# A nanobody on the helical face of a Kroppenstedtia spore coat protein

The surface covered by this nanobody was a stretch of helices on a spore coat protein from Kroppenstedtia, with small and hydrophobic side chains set among polar and charged ones.

Target sequence: MLKLGLHESLDLHELGVFKTNCMAKSSLMQTMVHDVQLNQLIQSDMETSRRHLEEIQGFLTQQQGGLTQ

Starting nanobody: QVQLVESGGGLVQAGDSLRLSCAASGRTFGLEAMAWFRQAPGKEREFVAAINLLGGSTYYADSVRGRFTISKDNAKNTVNLRMNSLKSEDTAIYYCAAAYFASEYFYPNPEAYLYWGQGTQVTVSS

Modelled complex:
Amino acid sequence: MLKLGLHESLDLHELGVFKTNCMAKSSLMQTMVHDVQLNQLIQSDMETSRRHLEEIQGFLTQQQGGLTQ
Amino acid sequence: QVQLVESGGGLVQAGDSLRLSCAASGRTFGLEAMAWFRQAPGKEREFVAAINLLGGSTYYADSVRGRFTISKDNAKNTVNLRMNSLKSEDTAIYYCAAAYFASEYFYPNPEAYLYWGQGTQVTVSS
Repeated sequence: MLKLGLHESLDLHELGVFKTNCMAKSSLMQTMVHDVQLNQLIQSDMETSRRHLEEIQGFLTQQQGGLTQ
Repeated sequence: QVQLVESGGGLVQAGDSLRLSCAASGRTFGLEAMAWFRQAPGKEREFVAAINLLGGSTYYADSVRGRFTISKDNAKNTVNLRMNSLKSEDTAIYYCAAAYFASEYFYPNPEAYLYWGQGTQVTVSS
């Protein structure tokens, strides 16, 4: 079972918040971008980021669930 | 994987009150934000209200401030939206949304939320 130190958990949470903000900002940028291929790239990046957010939360949940020792 | 189920929608008269509920199930541990959005026919989905589940801070769109109240029920993994003084312009499908990471600046943006319910219809007749 993976155990994270406090600094690692805080850094990972900060990464989760950062990626959430980036997805929201990217969606606003799409309304201003007219190039179809660039919009498709932005959309693909946002979809990947959604998967990363679930994975990040998975690591943080393991840390919270593994305190009994 | 989080499932969100809205309830409490219906047909009401202008001036009435209505209470919507959103029940979260699945991997709900670690959710930091829940929100309500709404979409009227032919219009874009718009932000209604959000709650930060960690500190309890609440946020509202200007069009509903003072009339709507978002709250959480910690015992039931449920977020509620009490809607008072309803107007015909409040007619819409109301959607519950949830995120693992709360956004201080982008909470009104739908893409800040990972999970969405299927919606509940609210119709306000004059």

The structures and the effect of every swap were inferred by computation, and none was measured. Residues are numbered sequentially along each chain, without an antibody numbering scheme, and belong to the binder unless identified as the target's.

At the start, the binder's CDR3 loop made most of the contacts, with some help from CDR1. Each mutant was built on the best design so far, called the reference, and its swaps were carried forward only if it became the new reference.

## Valine in place of Gly30, proline in place of Glu32, glutamine in place of Tyr113

Gly30 grazed the target's Gln57, Glu32 hydrogen-bonded to the target's His13, and Tyr113 had no consistent partner. Consider the resulting mutant, which was predicted to bind far more weakly. No reliable pose emerged. Proline cannot reproduce glutamate's side-chain hydrogen bond and may also have distorted CDR1.

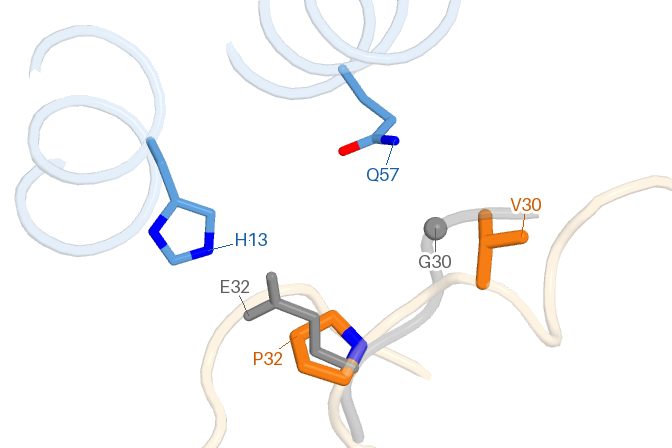
Valine at 30 and proline at 32 are overlaid on the earlier pose near the target's His13 and Gln57, with old side chains gray, new ones orange and target residues blue. Here and below, any dashes link polar atoms that lie close in one sampled model; the discussion ignores those that don't recur across predictions.

## Asparagine in place of Phe29, tyrosine in place of Glu32, arginine in place of Phe106

Phe29 rested on the target's Gln64, Glu32 bonded to its His13, and Phe106 covered its Asn21, Ala24, Lys25 and Leu28. The computed guess was that these swaps greatly weakened binding. The mutant's position was uncertain, but two packing rings were gone, and arginine probably suited a patch containing lysine poorly.

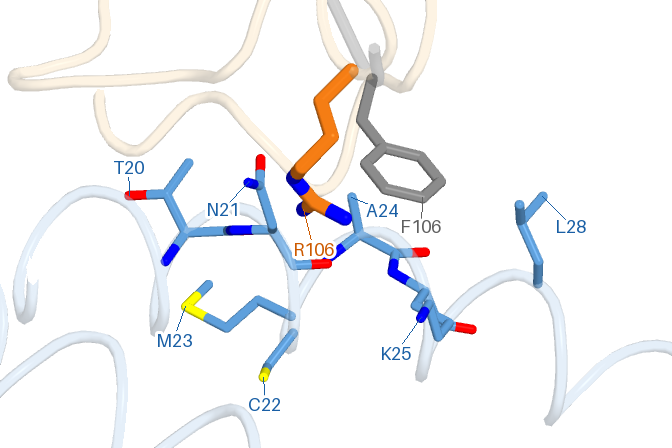
Arginine at 106 is overlaid on the earlier pose near the target's Asn21, Ala24, Lys25 and Leu28.

## Tyrosine in place of both Phe106 and Glu111

Phe106 covered the patch around the target's Ala24, while Glu111 lay against the target's Ser27 and Met46 and formed a salt bridge with its Arg50. Judged against the reference, the pair conferred better predicted binding, and this mutant became the new reference.

Tyr106 kept the old contacts except the target's Leu28. Tyr111 still lay on the target's Ser27 and Met46 but gave up the salt bridge, and the target's Arg50 gained a hydrogen bond to the backbone of Leu114. A ring may have covered methionine better than a carboxylate did, although neither swap was tested alone.

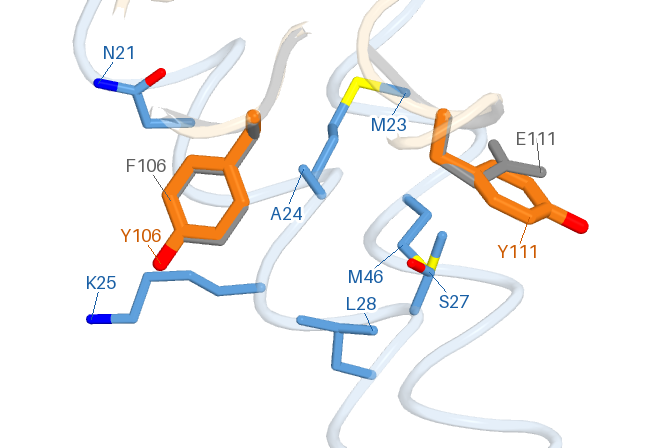
Tyrosines at 106 and 111 are shown with the target's Asn21, Ala24, Lys25, Ser27 and Met46.

## Lysine in place of Phe29, valine in place of Ala102, aspartate in place of Asn109

Phe29 now touched the target's Thr61 and Gln64, Ala102 brushed its Val17, and Asn109 hydrogen-bonded to its Ser27 and Ala24 backbone. Consider this combination, which sharply reduced predicted binding. It gave no dependable pose. Aspartate lacks asparagine's donor group, which may have mattered beside the target's backbone.

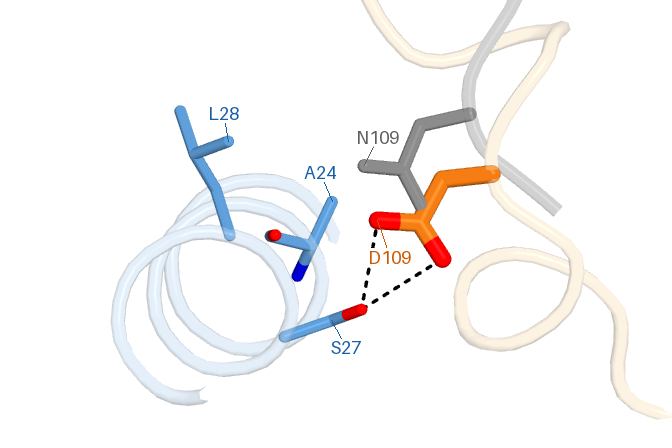
Aspartate at 109 is shown near the target's Ala24, Ser27 and Leu28.

## Isoleucine in place of Phe29, threonine in place of Gly30, valine in place of Tyr100

Phe29 lay on the target's Thr61 and Gln64, while Gly30 skimmed its Gln57 and Tyr100 packed against that same glutamine. The model's guess was that these swaps strengthened binding, and all three entered the reference.

Ile29 packed on the target's Gln57 and Gly58, its backbone bonding to the target's Thr68. Thr30 met the target's Gln57 and hydrogen-bonded to its Thr61 through both backbone and side chain. Val100 touched the target's Leu53 and Gln57, and the latter bonded to both the Val100 backbone and Glu32. Together, the compact branched side chains probably let the loops approach closely enough for backbone hydrogen bonds.

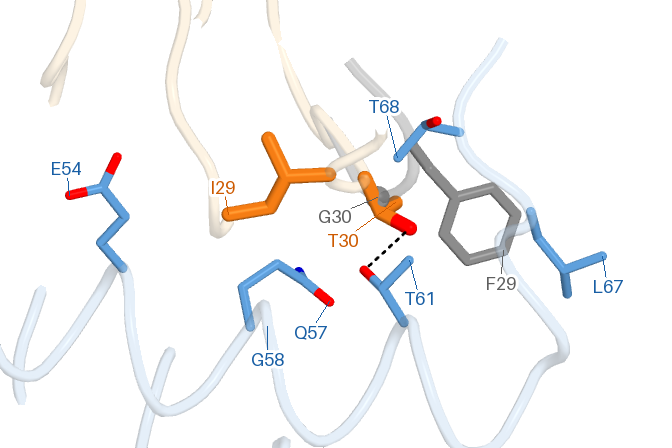
Isoleucine at 29 and threonine at 30 are shown by the target's Gln57, Gly58, Thr61 and Thr68, with the old binder overlaid on the new pose.

## Asparagine in place of Leu53, aspartate in place of Tyr113

The binder's Leu53, in CDR2, had no lasting contact, and the backbone of Tyr113 bonded to the target's Arg50. Judged against the reference, the mutant had much poorer predicted binding and no settled pose. Lost side-chain contacts could not explain this; the original residues may have supported the loops.

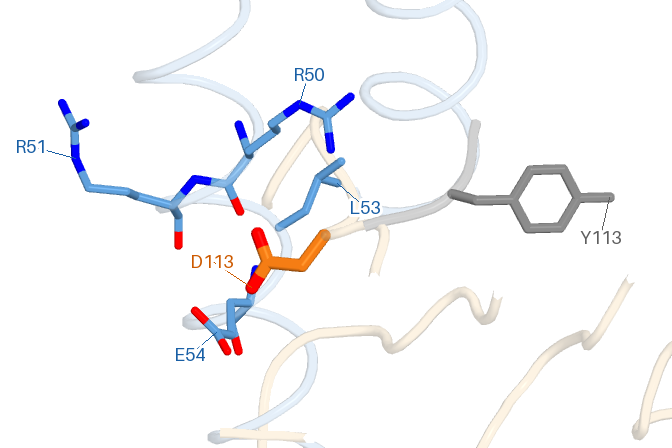
Aspartate at 113 is overlaid on the earlier pose near the target's Arg50 and Glu54.

## Aspartate in place of Tyr111, tyrosine in place of Leu114

Tyr111 covered the target's Ser27 and Met46, and Leu114 met the target's Leu53. Consider this pair, which was expected to worsen binding greatly. The mutant could not be placed with confidence. Aspartate presumably covered methionine poorly, and tyrosine may have crowded the leucine contact.

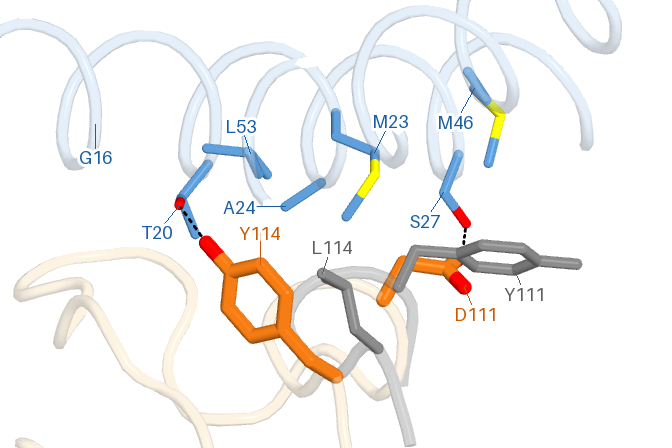
Aspartate at 111 and tyrosine at 114 are shown with the target's Ser27, Met46 and Leu53.

## Serine in place of Thr28, tryptophan in place of Ala102, aspartate in place of Leu114

Thr28 lightly touched the target's Thr61 and Thr68, Ala102 brushed its Val17, and Leu114 packed on its Leu53. The computed guess was a severe weakening of binding.

Asp114 gained a salt bridge to the target's Arg50 and a hydrogen bond to its Gln57, while Ser28 grazed its Thr61 and Trp102 found no steady partner. The pose shifted and Thr30 lost its packing and hydrogen bonds, which apparently outweighed the new polar contacts.

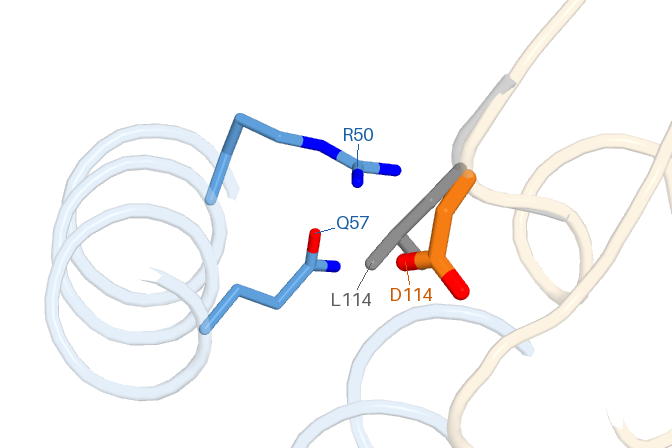
Aspartate at 114 is shown with the target's Arg50 and Gln57, with the old binder overlaid on the new pose.

## Asparagine in place of Tyr106, tryptophan in place of Tyr111

Tyr106 spanned the target's Asn21, Ala24 and Lys25, and Tyr111 its Ser27 and Met46. Judged against the reference, these swaps conferred diminished predicted binding. Trp111 additionally reached the target's Gln43 and Arg50. Asn106 bonded to the target's Asn21 and touched its Ala24, but left its Lys25. Losing one ring may have cost more than enlarging the other gained.

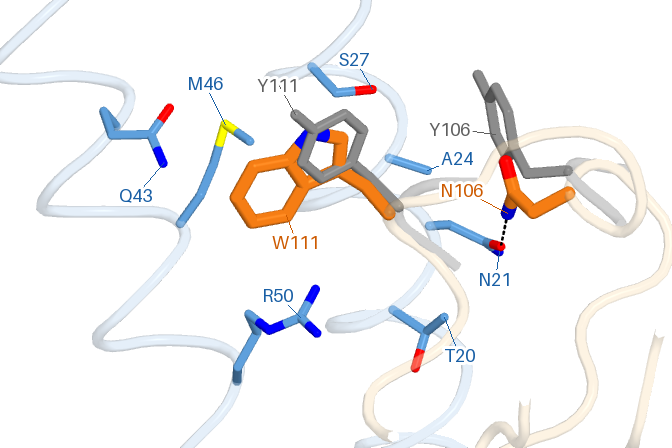
Asparagine at 106 and tryptophan at 111 are shown with the target's Asn21, Ala24, Gln43, Met46 and Arg50.

## Alanine in place of Thr30, serine in place of Val100, tryptophan in place of Tyr113

Thr30 bonded to the target's Thr61, Val100 packed on its Leu53 and Gln57, and Tyr113 made a backbone bond to its Arg50. Consider this mutant, whose predicted binding fell steeply.

Ala30 lost the bonds to the target's Thr61, Ser100 bonded to its Gln57 but left its Leu53, and Trp113 only skimmed its Arg50. Although Tyr115 gained a bond to the target's Gln57, Ile29, Glu32 and Phe101 lost contact with it, suggesting that the whole cluster had loosened.

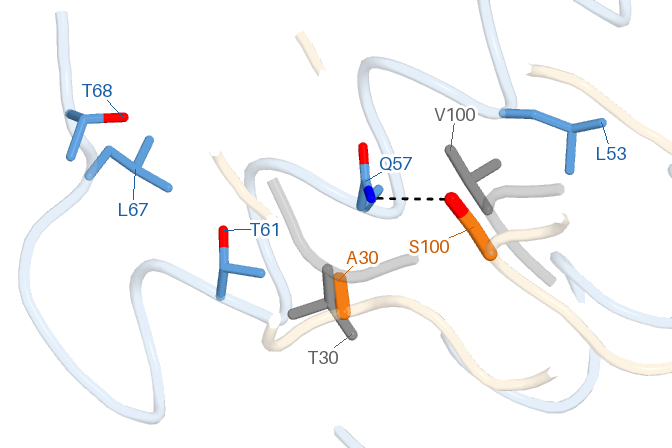
Alanine at 30 and serine at 100 are shown with the target's Leu53, Gln57 and Thr61.

## Lysine in place of Arg27, tyrosine in place of Ala102, valine in place of Ser103

Arg27 had no regular partner, Ala102 grazed the target's Val17, and Ser103 hydrogen-bonded to its Asn21. The model's guess was that binding became far weaker. Val103 traded that bond for packing on the target's Val17, Thr20 and Asn21, while Lys27 and Tyr102 made no steady contact. Thr30 lost its hold, perhaps because the added bulk tilted the binder.

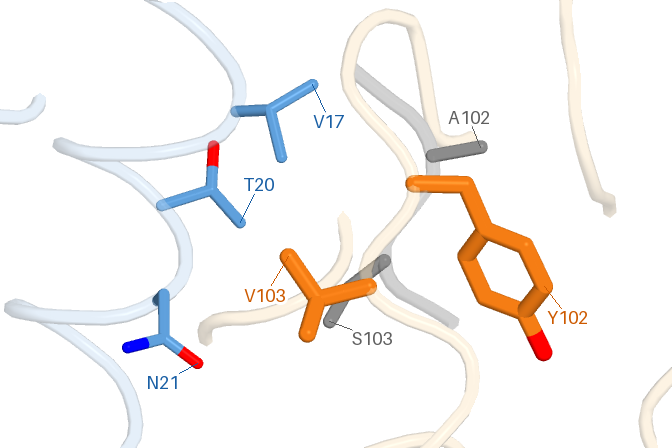
Tyrosine at 102 and valine at 103 are shown with the target's Val17, Thr20 and Asn21.

## Asparagine in place of Thr30, proline in place of Ala102, arginine in place of Leu114

Thr30 bonded to the target's Thr61, Ala102 lay just within reach of its Val17, and Leu114 met its Leu53. Judged against the reference, predicted binding was greatly diminished, with no trustworthy pose. Proline may have strained CDR3, and arginine brought a like charge near the target's Arg50.

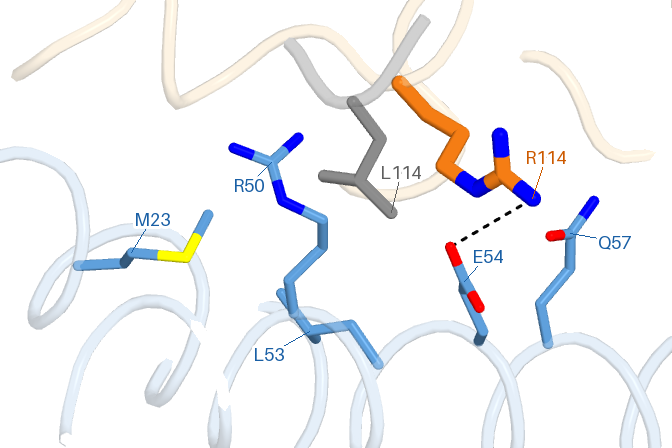
Arginine at 114 is shown near the target's Arg50, Leu53 and Glu54.

## Serine in place of Phe101, threonine in place of Tyr106, lysine in place of Tyr115

Phe101 sat among the target's His13, Gly16, Val17, Leu53, Ile56, Gln57 and Leu60. Tyr106 covered the target's Ala24 patch, and Tyr115 bonded to its Glu54. Consider these swaps, which were computed to impair binding severely. No convincing pose remained. Three rings had gone at once, and serine was probably too small and polar for the largely hydrophobic pocket.

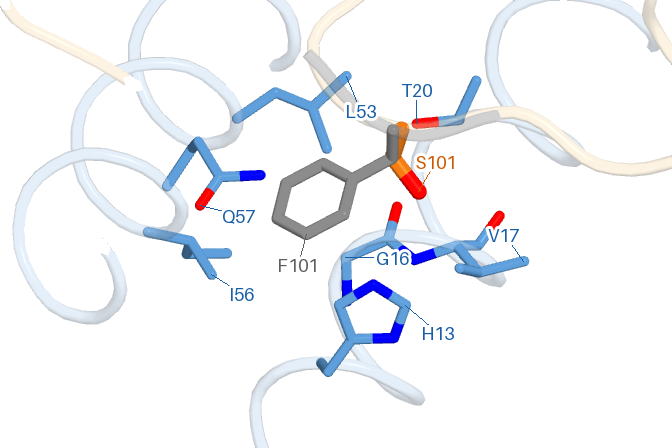
Serine at 101 is overlaid on the earlier pose among the target's His13, Val17, Leu53 and Ile56.

## Proline in place of Ile29, tryptophan in place of Tyr106, phenylalanine in place of Tyr115

Ile29 touched the target's Gln57, Gly58 and Thr68, Tyr106 its Ala24 patch, and Tyr115 its Glu54. The computed guess was that the mutant bound much less well.

Trp106 extended to the target's Leu28, but Phe115, lacking a hydroxyl, left the target's Glu54 for its Gln57. Pro29 packed on the target's Gln57 and Thr61 without the former backbone bond, and Thr30 lost its contacts. Proline may have reshaped CDR1.

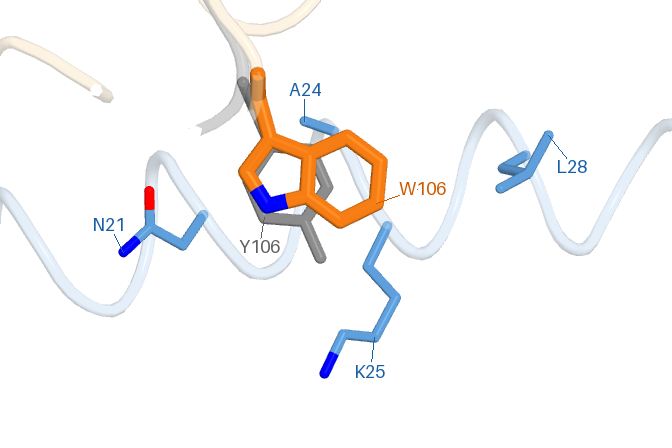
Tryptophan at 106 is shown with the target's Asn21, Ala24, Lys25 and Leu28.

## Threonine in place of Leu53, histidine in place of Phe101, methionine in place of Ala102

The binder's Leu53 made no stable contact, Phe101 filled the hydrophobic pocket, and Ala102 brushed the target's Val17. Judged against the reference, the swaps conferred far weaker predicted binding and left the pose unresolved. Histidine kept a ring, but plausibly one too polar for this pocket.

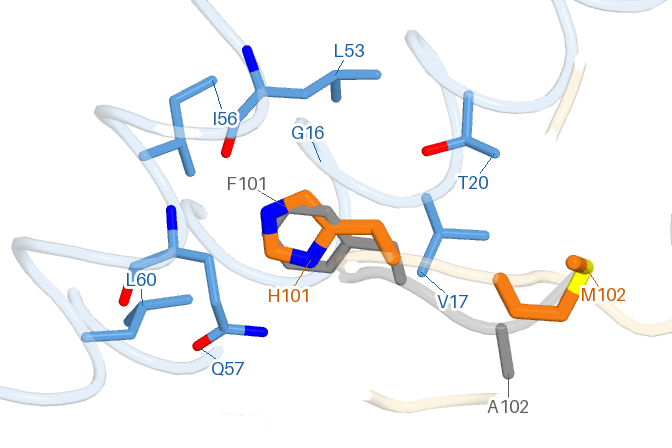
Histidine at 101 and methionine at 102 are overlaid on the earlier pose near the target's Val17, Leu53, Ile56 and Leu60.

## Leucine in place of Gly55, glutamate in place of Pro110, valine in place of Ala112

Gly55 and Pro110 had no consistent partners, and Ala112 grazed the target's Thr20 and Ala24. Consider this mutant, which improved predicted binding and became the reference.

Val112 packed on the target's Thr20, while Leu55 and Glu110 made no steady contact and Asn109 lost its bond to the target's Ala24 backbone. Valine may have filled a small gap, though indirect effects of the other swaps could not be excluded.

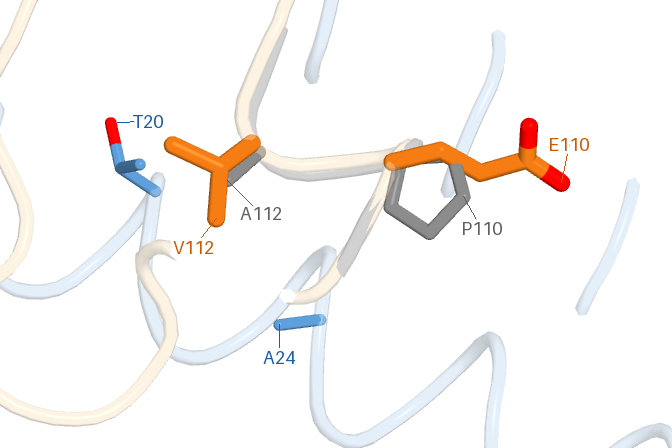
Valine at 112 and glutamate at 110 are shown with the target's Thr20 and Ala24.

## Glycine in place of Val100, aspartate in place of Tyr106, lysine in place of Tyr111

Val100 packed on the target's Leu53 and Gln57, Tyr106 on its Ala24 patch, and Tyr111 on its Ser27 and Met46. The model's guess was a large loss of binding. Lys111 kept those contacts and added the target's Met23, but Gly100 and Asp106 scarcely reached the surface. CDR1 rearranged, and Thr30 lost its backbone bond. Reduced packing was a likely cause.

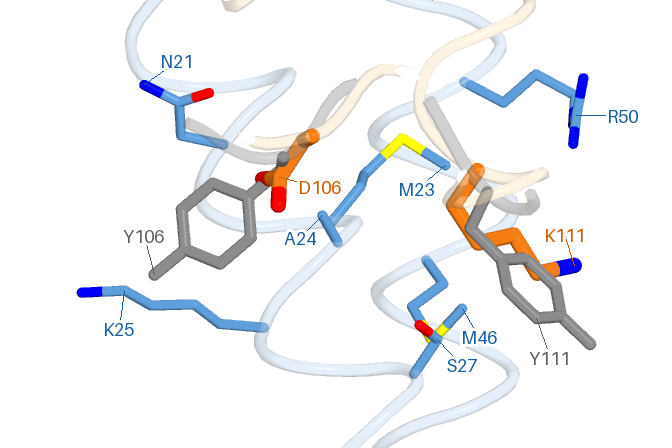
Aspartate at 106 and lysine at 111 are shown with the target's Met23, Ala24, Ser27 and Met46.

## Tyrosine in place of Val100, glycine in place of Ala102, glutamate in place of Tyr111

Val100 held the target's Leu53 and Gln57, Ala102 skimmed its Val17, and Tyr111 covered its Ser27 and Met46. Judged against the reference, the mutant had far poorer predicted binding.

Glu111 restored the salt bridge to the target's Arg50, and Gly102 touched the surface only lightly. Tyr100 packed solely on the target's Gln57, without the backbone bond, and Thr30 lost its bonds to the target's Thr61. The larger ring may have held CDR1 away.

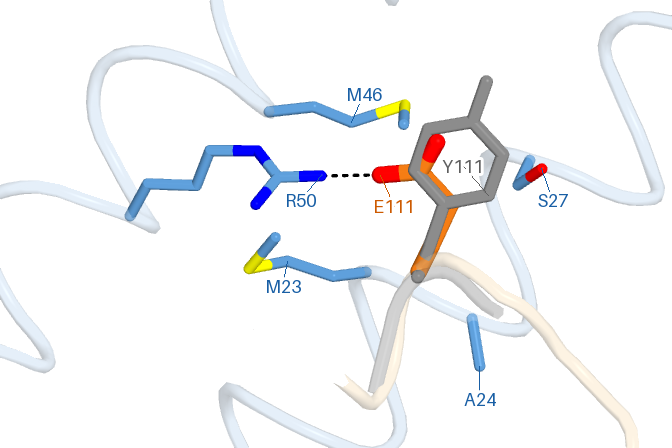
Glutamate at 111 is shown with the target's Ser27, Met46 and Arg50.

## What this target asked of a binder

The best design carried Ile29, Thr30, Leu55, Val100, Tyr106, Glu110, Tyr111 and Val112. It was predicted to bind far better than the start, with a confidently modelled interface.

Final nanobody: QVQLVESGGGLVQAGDSLRLSCAASGRTITLEAMAWFRQAPGKEREFVAAINLLLGSTYYADSVRGRFTISKDNAKNTVNLRMNSLKSEDTAIYYCAAAVFASEYYYPNEYVYLYWGQGTQVTVSS

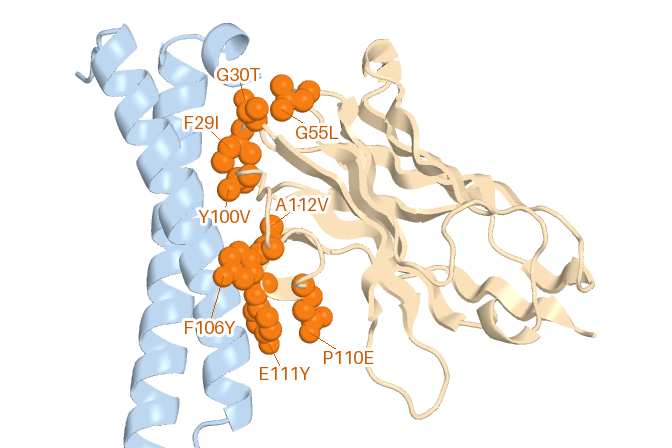
The final complex is shown with the target pale blue, the binder pale orange and the side chains that differ from the start as orange spheres.

Because swaps came in groups, the preferences at single positions remained inferences. The predictions favored a hydrophobic ring, Phe101, in the pocket lined by the target's Val17, Leu53, Ile56 and Leu60. They favored compact branched side chains, Ile29, Thr30 and Val100, around the target's Gln57, with Thr30 bonded to its Thr61. Tyrosines at 106 and 111 suited the target's Ala24 and Met46 patches, and valine at 112 suited its Thr20. Leu114 packed against the target's Arg50, while Glu32, Ser103, Asn109 and Tyr115 supplied hydrogen bonds to its His13, Asn21, Ser27 and Glu54, respectively.

The predictions disfavored mutants with polar residues at 101, bulk at 102, small side chains at 106, charge at 114 or proline in CDR1. Above all, they disfavored trading away the Thr30 hydrogen bonds, even for a salt bridge to the target's Arg50.